The target was the carbohydrate-binding domain-containing protein Cthe_2159 from Acetivibrio thermocellus.

Target sequence: CGGKGAVQPSGVSTGDVNAKIVFDNDKVNADNVDGLSVSEREVKITKPGMYTFSGTWNDGQILVDIGKEFEAVLVLDGVNITNTKSAPIYIKSAEKVKIELADGKDNVLTDAEFYEFEDPQDNKPNACIYSRDDITIKGNGNLTVNANFNNGIGTSNDLKITGGNITVKAFNNGLKGNDSVTISGGNIDITAEADGIKVENTEEPHKGYVNITGGTIKIRAKDDAIDSVRSVSINNADVKVSVGGKDVKCEGVLNIAEGCLGKLEE

Starting minibinder sequence: MSVAEKAKVTYVFLFEENADNVELKKRIAEKYVKYLKLLQAKAEAAGDEEDLAELQEELASFLANIEEYTGS

A model of the two together, with the target as the first chain:
Amino acid sequence: CGGKGAVQPSGVSTGDVNAKIVFDNDKVNADNVDGLSVSEREVKITKPGMYTFSGTWNDGQILVDIGKEFEAVLVLDGVNITNTKSAPIYIKSAEKVKIELADGKDNVLTDAEFYEFEDPQDNKPNACIYSRDDITIKGNGNLTVNANFNNGIGTSNDLKITGGNITVKAFNNGLKGNDSVTISGGNIDITAEADGIKVENTEEPHKGYVNITGGTIKIRAKDDAIDSVRSVSINNADVKVSVGGKDVKCEGVLNIAEGCLGKLEE
Amino acid sequence: MSVAEKAKVTYVFLFEENADNVELKKRIAEKYVKYLKLLQAKAEAAGDEEDLAELQEELASFLANIEEYTGS
Repeated sequence: CGGKGAVQPSGVSTGDVNAKIVFDNDKVNADNVDGLSVSEREVKITKPGMYTFSGTWNDGQILVDIGKEFEAVLVLDGVNITNTKSAPIYIKSAEKVKIELADGKDNVLTDAEFYEFEDPQDNKPNACIYSRDDITIKGNGNLTVNANFNNGIGTSNDLKITGGNITVKAFNNGLKGNDSVTISGGNIDITAEADGIKVENTEEPHKGYVNITGGTIKIRAKDDAIDSVRSVSINNADVKVSVGGKDVKCEGVLNIAEGCLGKLEE
Repeated sequence: MSVAEKAKVTYVFLFEENADNVELKKRIAEKYVKYLKLLQAKAEAAGDEEDLAELQEELASFLANIEEYTGS
């Protein structure tokens, strides 16, 4: 064989960037590539590609602004990011962003208890991981989301989770996908002061749904475990809930397979 | 907008998003009071008497009307 095998940039379906960013508390050590810029409390991504993050960042934000026709991959390779004024991850514009949890790595994201908004009439981000566009969480690594202001993981569009060991602690909703939340795998543990999973698009007839087709999911919610406007489907999954409100709140269609939804014993 | 006005706009969104959840609105109210006190401390440390006065007025007004915000 010709030495070390050639490694295609994994997950780069939308561009050629393959960059590393290493946090060292108050320092950011990043590859010098077009589409990646670093300022005092911000790492800004403006071109599609694969961006790999590791280390501890005492106060900062990863900002993705690549345009609605492009995709990016954010590889979380052992990060501990705090933001003292806002969200540690903000996807402002993309077709889709994939957050890949690197195997065997512990990733911790902690947002501010109180957000500062440059334009207070624009109330985004409003989650510890927030996207204005589609977001997918994948891989086999570990993720802890400490959401002290509002929602844990939120998007204005579709939220998809295909894997990972994910713990979300949220002041408001745990997972919020305005259009949908889809879970096909993972070990997910949600503690929310409101709903565990919330989907609320009433304006488009094929949106407003939760679809769970795999995974082990535990939800502790002060309100509802799953609150979805149009439908909730749960199949081939183990969902356990402890709630102040309803296990599932949905005025539309329920398709919950026998044995997939039960009470969480504590 | 002043610091007090920005804070109010931010938290009105949270109350409106949770209009049907009295218990959560009580927790949002506690969070807003804590935030206003934090902003007052920052204004005082900076010597910004105008911001401090506006923040004190907002806190007093909010507390006087808290049942309207929380629906209790």

All structures and effects on binding described here were inferred by computation, and none was measured.

## Mutant 1: Lys31 to Phe

Replacing Lys31 with Phe, in the binder's second helix, made predicted binding much weaker. The lysine had hydrogen-bonded to the backbone of target Glu113 and Asn148 while lying against Glu113, Phe114, Phe149 and Phe171. A phenyl ring can suit such aromatic neighbors but cannot donate those bonds, which may be why the mutant could not be placed reliably. The starting design remained the incumbent, the best so far.

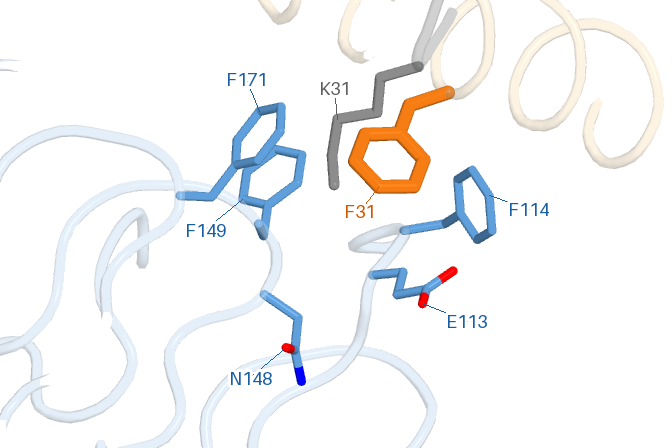
Lys31 to Phe, with the old side chain in gray, the new one in orange, and target Glu113, Phe114, Asn148, Phe149 and Phe171 in blue. Here and below, any dashes link polar atoms that lie close in one sampled model; a bond that most other predictions lack is treated as absent in the text.

## Mutant 2: Lys34 to Leu

Lys34 to Leu, a turn farther along the helix, was predicted to impair binding. Lys34 had rested against target Glu113 and Phe114, forming a salt bridge with the glutamate, whereas the shorter, uncharged leucine made no lasting contact. A new salt bridge from binder Glu17 to target Lys176 apparently did not compensate.

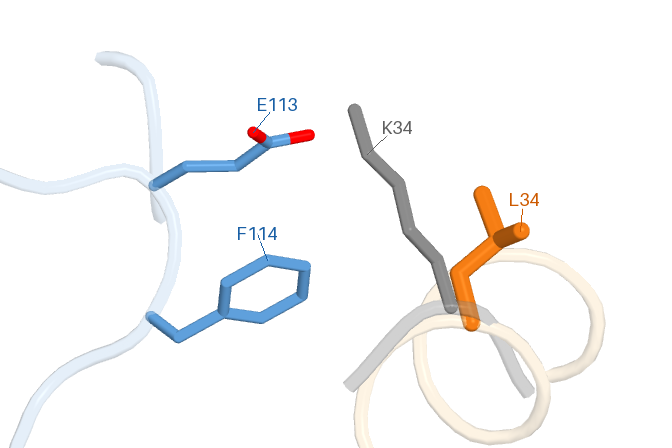
Lys34 to Leu, beside target Glu113 and Phe114.

## Mutant 3: Lys34 to Ala and Leu38 to Gln

With Lys34 to Ala and Leu38 to Gln, the design was less likely to bind, by the model. Gln38 preserved the leucine's contact with target Phe114, but Ala34 only grazed that ring and lost the salt bridge to Glu113. The missing lysine was the likelier cause, although the replacements were not tested separately.

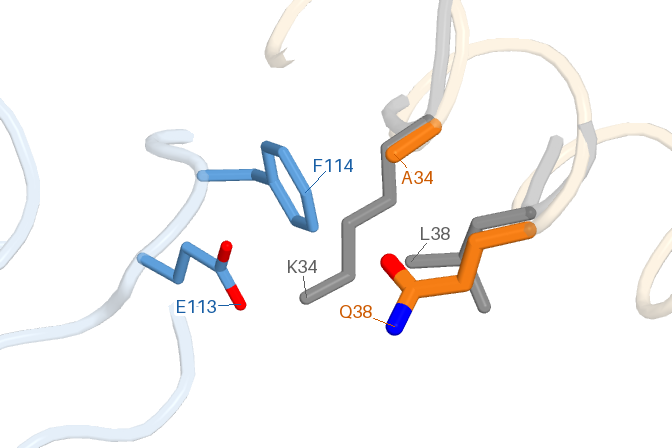
Lys34 to Ala and Leu38 to Gln, with target Glu113 and Phe114.

## Mutant 4: Lys31 to Ile

Lys31 to Ile was predicted to impair binding severely, and no dependable bound arrangement emerged. Isoleucine offered hydrocarbon surface without lysine's reach or its amino group. As with phenylalanine, hydrophobicity alone seemed a poor substitute for bonds to the target backbone.

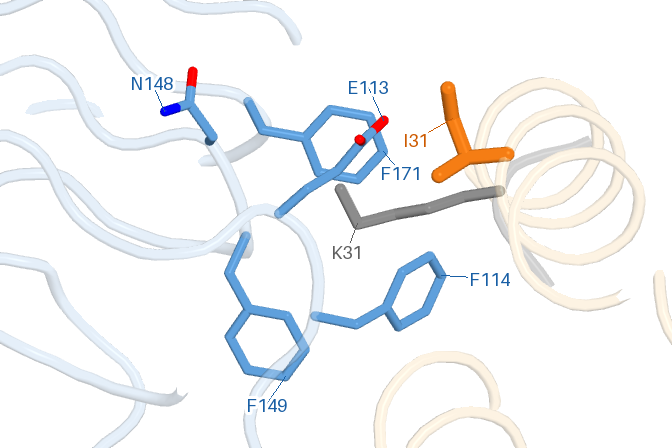
Lys31 to Ile, among target Glu113, Phe114, Asn148, Phe149 and Phe171.

## Mutant 5: Phe13 to His and Lys31 to Phe

Combining Phe13 to His, in the first helix, with Lys31 to Phe gave far weaker predicted binding. Phe13 had leaned on target Asn123, but the mutant's position was too uncertain to assign new contacts. Since Lys31 to Phe had been very damaging alone, the result said little about the histidine.

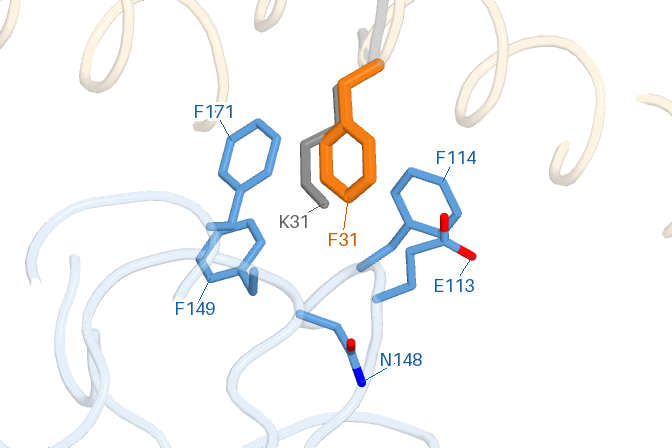
Lys31 to Phe, shown with target Glu113, Phe114, Asn148, Phe149 and Phe171.

## Mutant 6: Arg27 to Lys

Arg27 to Lys, in the second helix, was predicted to improve binding. Lysine kept the arginine's contact with target Phe171 and its salt bridge to Glu193, while giving up a hydrogen bond to the Glu193 backbone. Elsewhere, binder Asn18 gained a hydrogen bond to target Asn172, and binder Lys31 stopped packing against target Glu113. The smaller cation may have let the helices settle differently while preserving the charge pair. This mutant became the incumbent.

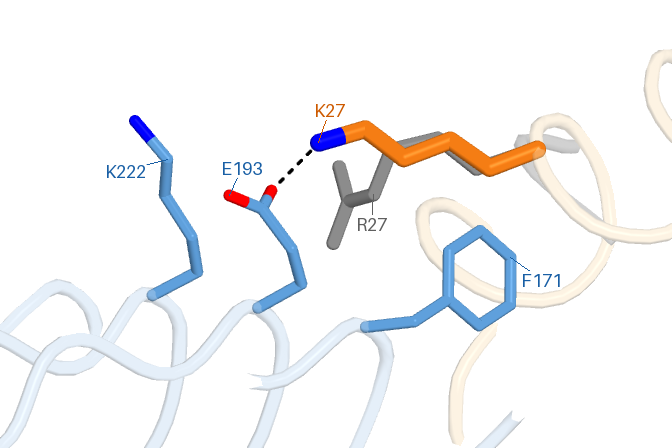
Arg27 to Lys, near target Phe171, Glu193 and Lys222.

## Mutant 7: Leu24 to Gln and Tyr35 to Arg

Leu24 to Gln and Tyr35 to Arg, both in the second helix, together weakened predicted binding. Leu24 had only brushed the target, whereas Gln24 hydrogen-bonded to target Asn172 and the Phe171 backbone and lay against Glu193. Arg35 still met target Phe114, as the tyrosine had. Binder Leu14 and Glu17 also gained contacts with target Asn150, and Glu17 paired with target Lys176.

These gains did not explain the outcome. Stripping water from a polar glutamine or losing an aromatic partner for Phe114 could each have carried a cost.

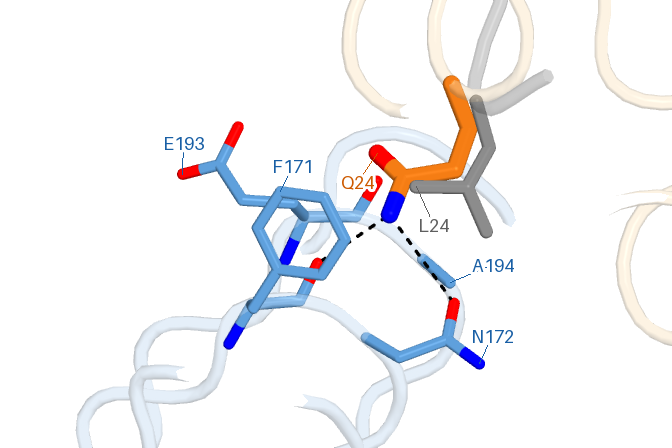
Leu24 to Gln, with target Phe171, Asn172, Glu193 and Ala194.

## Mutant 8: Glu17 to Asp

By the model, Glu17 to Asp in the first helix left the design less likely to bind. Glu17 had made glancing contact with target Asn123, Asn126 and Asn150. Aspartate, with the same charge but one methylene fewer, had no consistent partner, so lost reach may have mattered in this background.

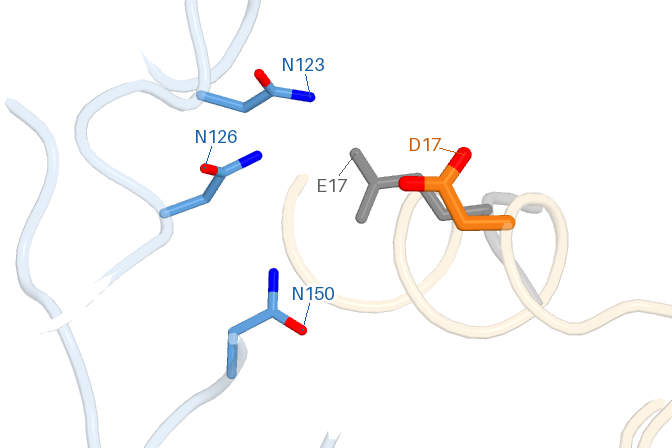
Glu17 to Asp, near target Asn123, Asn126 and Asn150.

## Mutant 9: Phe13 to Asn

After Phe13 to Asn, predicted binding was stronger. The ring had pressed against target Gln121 and Asn123, while the asparagine only skimmed Pro120 and Asn123. Binder Glu17, a turn away, now hydrogen-bonded to target Asn123. A small amide may have suited this polar patch better and left room for that bond. The new incumbent carried Asn13 and Lys27.

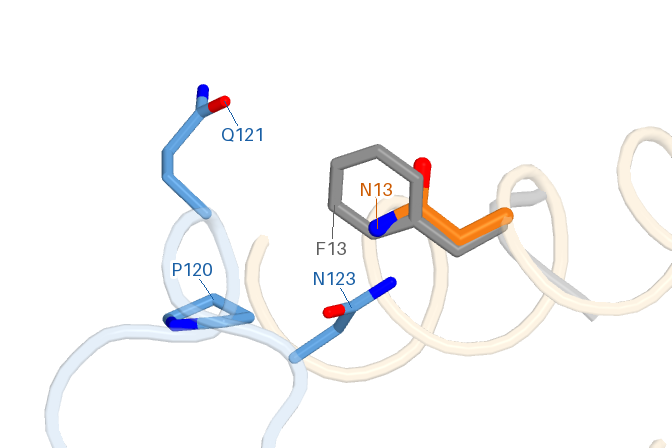
Phe13 to Asn, beside target Pro120, Gln121 and Asn123.

## Mutant 10: Leu14 to Ile

Leu14 to Ile made the design much less likely to bind, by the model. Both isomers sat against target Phe149, so the contacts offered no explanation. Isoleucine branches closer to the backbone, which might have disturbed the first helix or its fit to the ring.

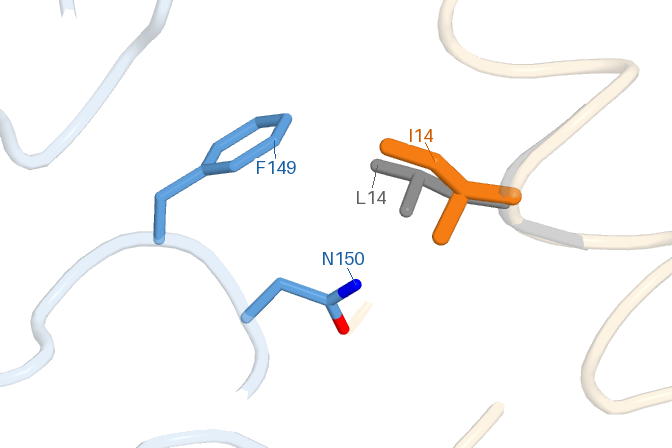
Leu14 to Ile, with target Phe149 and Asn150.

## Mutant 11: Val9 to Asn and Lys31 to Val

Val9 to Asn together with Lys31 to Val was predicted to impair binding greatly. In the incumbent, Val9 of the first helix touched target Pro120, and Lys31 still bonded to the target backbone. The mutant had no trustworthy placement. Losing the lysine fitted the earlier results, though a polar side chain beside the proline could have contributed.

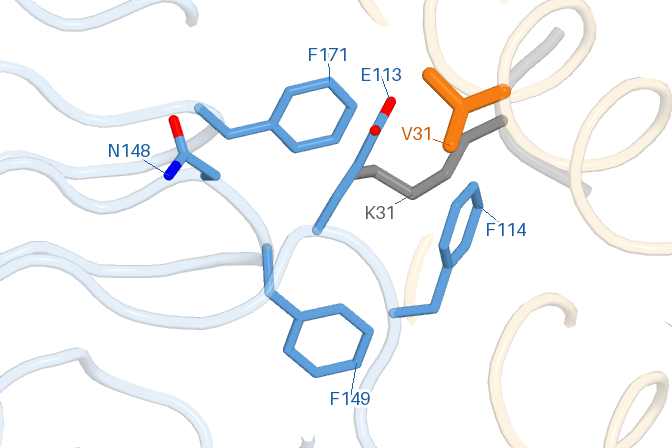
Lys31 to Val, among target Glu113, Phe114, Asn148, Phe149 and Phe171.

## Mutant 12: Met1 to Ile

At the binder's amino terminus, Met1 to Ile gave much weaker predicted binding. Both the flexible methionine and the branched isoleucine lay against target Pro120, leaving this large effect unexplained by the contacts.

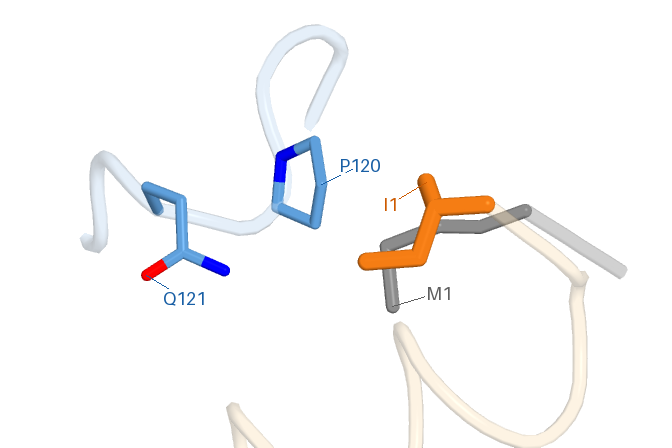
Met1 to Ile, beside target Pro120 and Gln121.

## Mutant 13: Asn21 to Gln and Ile28 to Met

The mutant carrying Asn21 to Gln and Ile28 to Met was far less likely to bind, by the model. In the loop between the helices, Asn21 had lightly touched target Ala194 and Asp223; the longer glutamine also reached Asn172, Asp195 and Lys198, but engaged none firmly. In the second helix, Met28 only grazed target Phe171, against which Ile28 had packed.

Binder Glu17 gained a salt bridge to target Lys124, and binder Lys31 again rested on target Glu113. Looser packing at Phe171 may have outweighed these gains, but neither replacement was isolated.

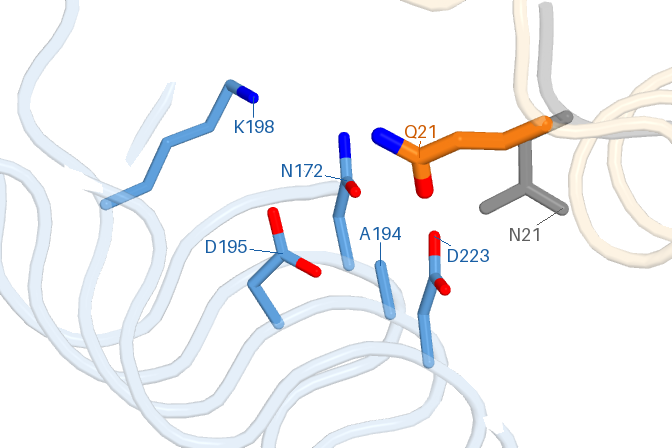
Asn21 to Gln, near target Asn172, Ala194, Asp195, Lys198 and Asp223.

## Mutant 14: Tyr11 to Val and Lys31 to Leu

Tyr11 to Val with Lys31 to Leu was predicted to impair binding. Leu31 fitted against target Glu113, Phe114 and Phe171 but lacked the lysine's hydrogen bonds. Val11, in the first helix, settled onto target Phe114, which the tyrosine had only brushed. That ring also gained binder Thr10 and Tyr32 as neighbors and lost Lys34 and Leu38, while binder Leu24 met target Phe171. This rearranged packing may have partly offset the missing bonds.

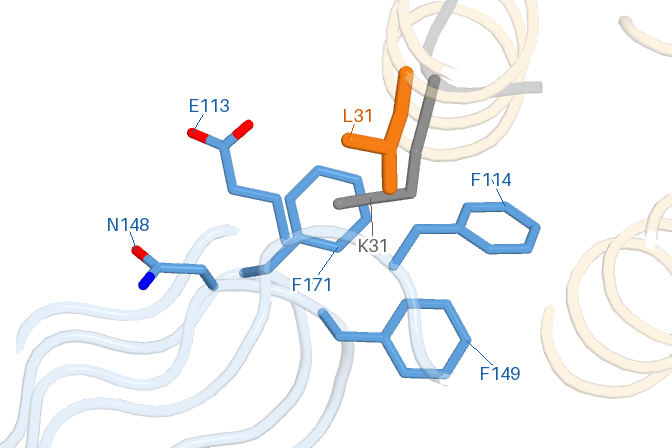
Lys31 to Leu, with target Glu113, Phe114, Asn148, Phe149 and Phe171.

## Mutant 15: Ile28 to Phe and Lys31 to His

With Ile28 to Phe and Lys31 to His, predicted binding was weaker than the incumbent's. Phe28 retained contact with target Phe171. His31 nestled among target Glu113, Phe114, Phe149 and Phe171 and kept the backbone bond to Glu113, but lost the one to Asn148. Histidine thus appeared to do only part of lysine's job, although Phe28 may have shared in the decline.

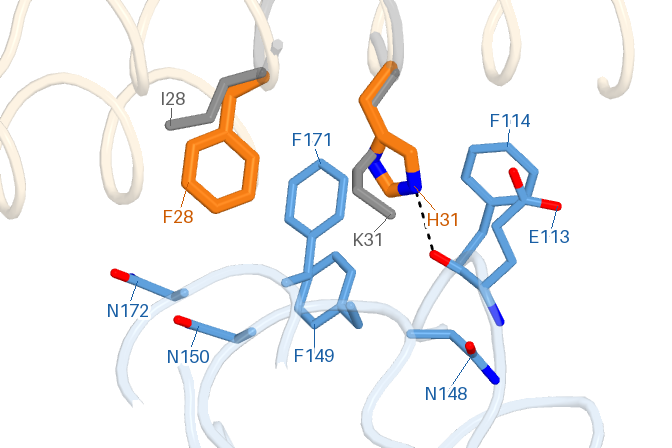
Lys31 to His and Ile28 to Phe, with target Glu113, Phe114, Asn148, Phe149, Asn150, Phe171 and Asn172.

## Mutant 16: Glu17 to Asp and Leu24 to Met

Glu17 to Asp paired with Leu24 to Met made the design more likely to bind, by the model. Asp17 lost the hydrogen bond to target Asn123 and scarcely reached that residue. Met24, however, lay across target Phe171, Asn172, Glu193 and Ala194, which leucine had merely skimmed. Binder Lys27 added packing against target Glu193, while binder Ile28 lost its hold on target Phe171.

Because Glu17 to Asp alone had been unfavorable, the longer, flexible methionine was the likelier source of the gain, though that earlier test preceded Asn13. Both replacements were kept.

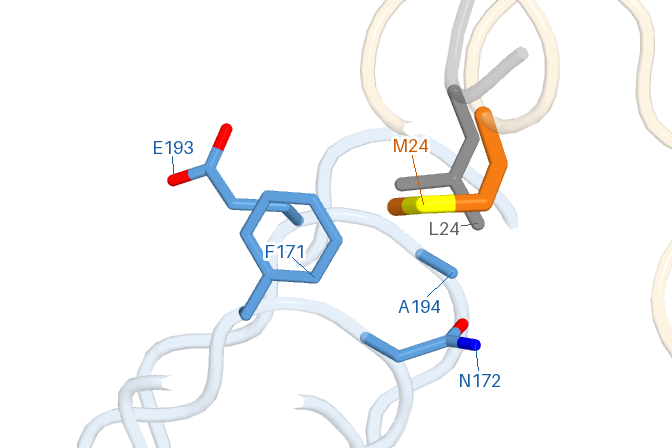
Leu24 to Met, with target Phe171, Asn172, Glu193 and Ala194.

## The final design and the target's preferences

Mutant 16 was the best design overall, with much stronger predicted binding than the start and a confidently modelled interface. It carried Phe13 to Asn, Glu17 to Asp, Leu24 to Met and Arg27 to Lys.

Final sequence: MSVAEKAKVTYVNLFEDNADNVEMKKKIAEKYVKYLKLLQAKAEAAGDEEDLAELQEELASFLANIEEYTGS

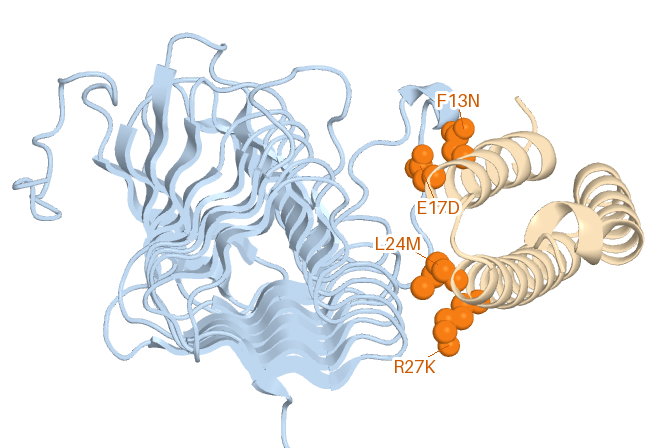
The final complex, with the target in pale blue, the binder in pale orange and the side chains that differ from the start as orange spheres.

On this site, made mostly of target loops, the predictions most consistently favored lysine at binder position 31, where it bonded to the backbone of target Glu113 and Asn148 amid Phe114, Phe149 and Phe171. They also favored lysines at 27 and 34, paired with target Glu193 and Glu113, leucine at 14 against target Phe149, methionine at 1 against target Pro120, and probably methionine at 24.

At binder position 13, asparagine was preferred to phenylalanine, and in the final model it bonded to the backbone of target Pro120. Binder Asn18 and Asn21 supplied further hydrogen bonds, to target Asn172 and Asp223. Packing by binder Lys6 and Val9 on target Pro120, Thr10 on target Phe117, and Tyr35 and Leu38 on target Phe114 rounded out the interface, though none of these was varied alone.

The predictions argued against hydrophobic replacements for Lys31 or Lys34, isoleucine at 1 or 14, and Gln21 combined with Met28. They also cautioned against treating a conservative replacement as harmless, or added contacts as a sure gain.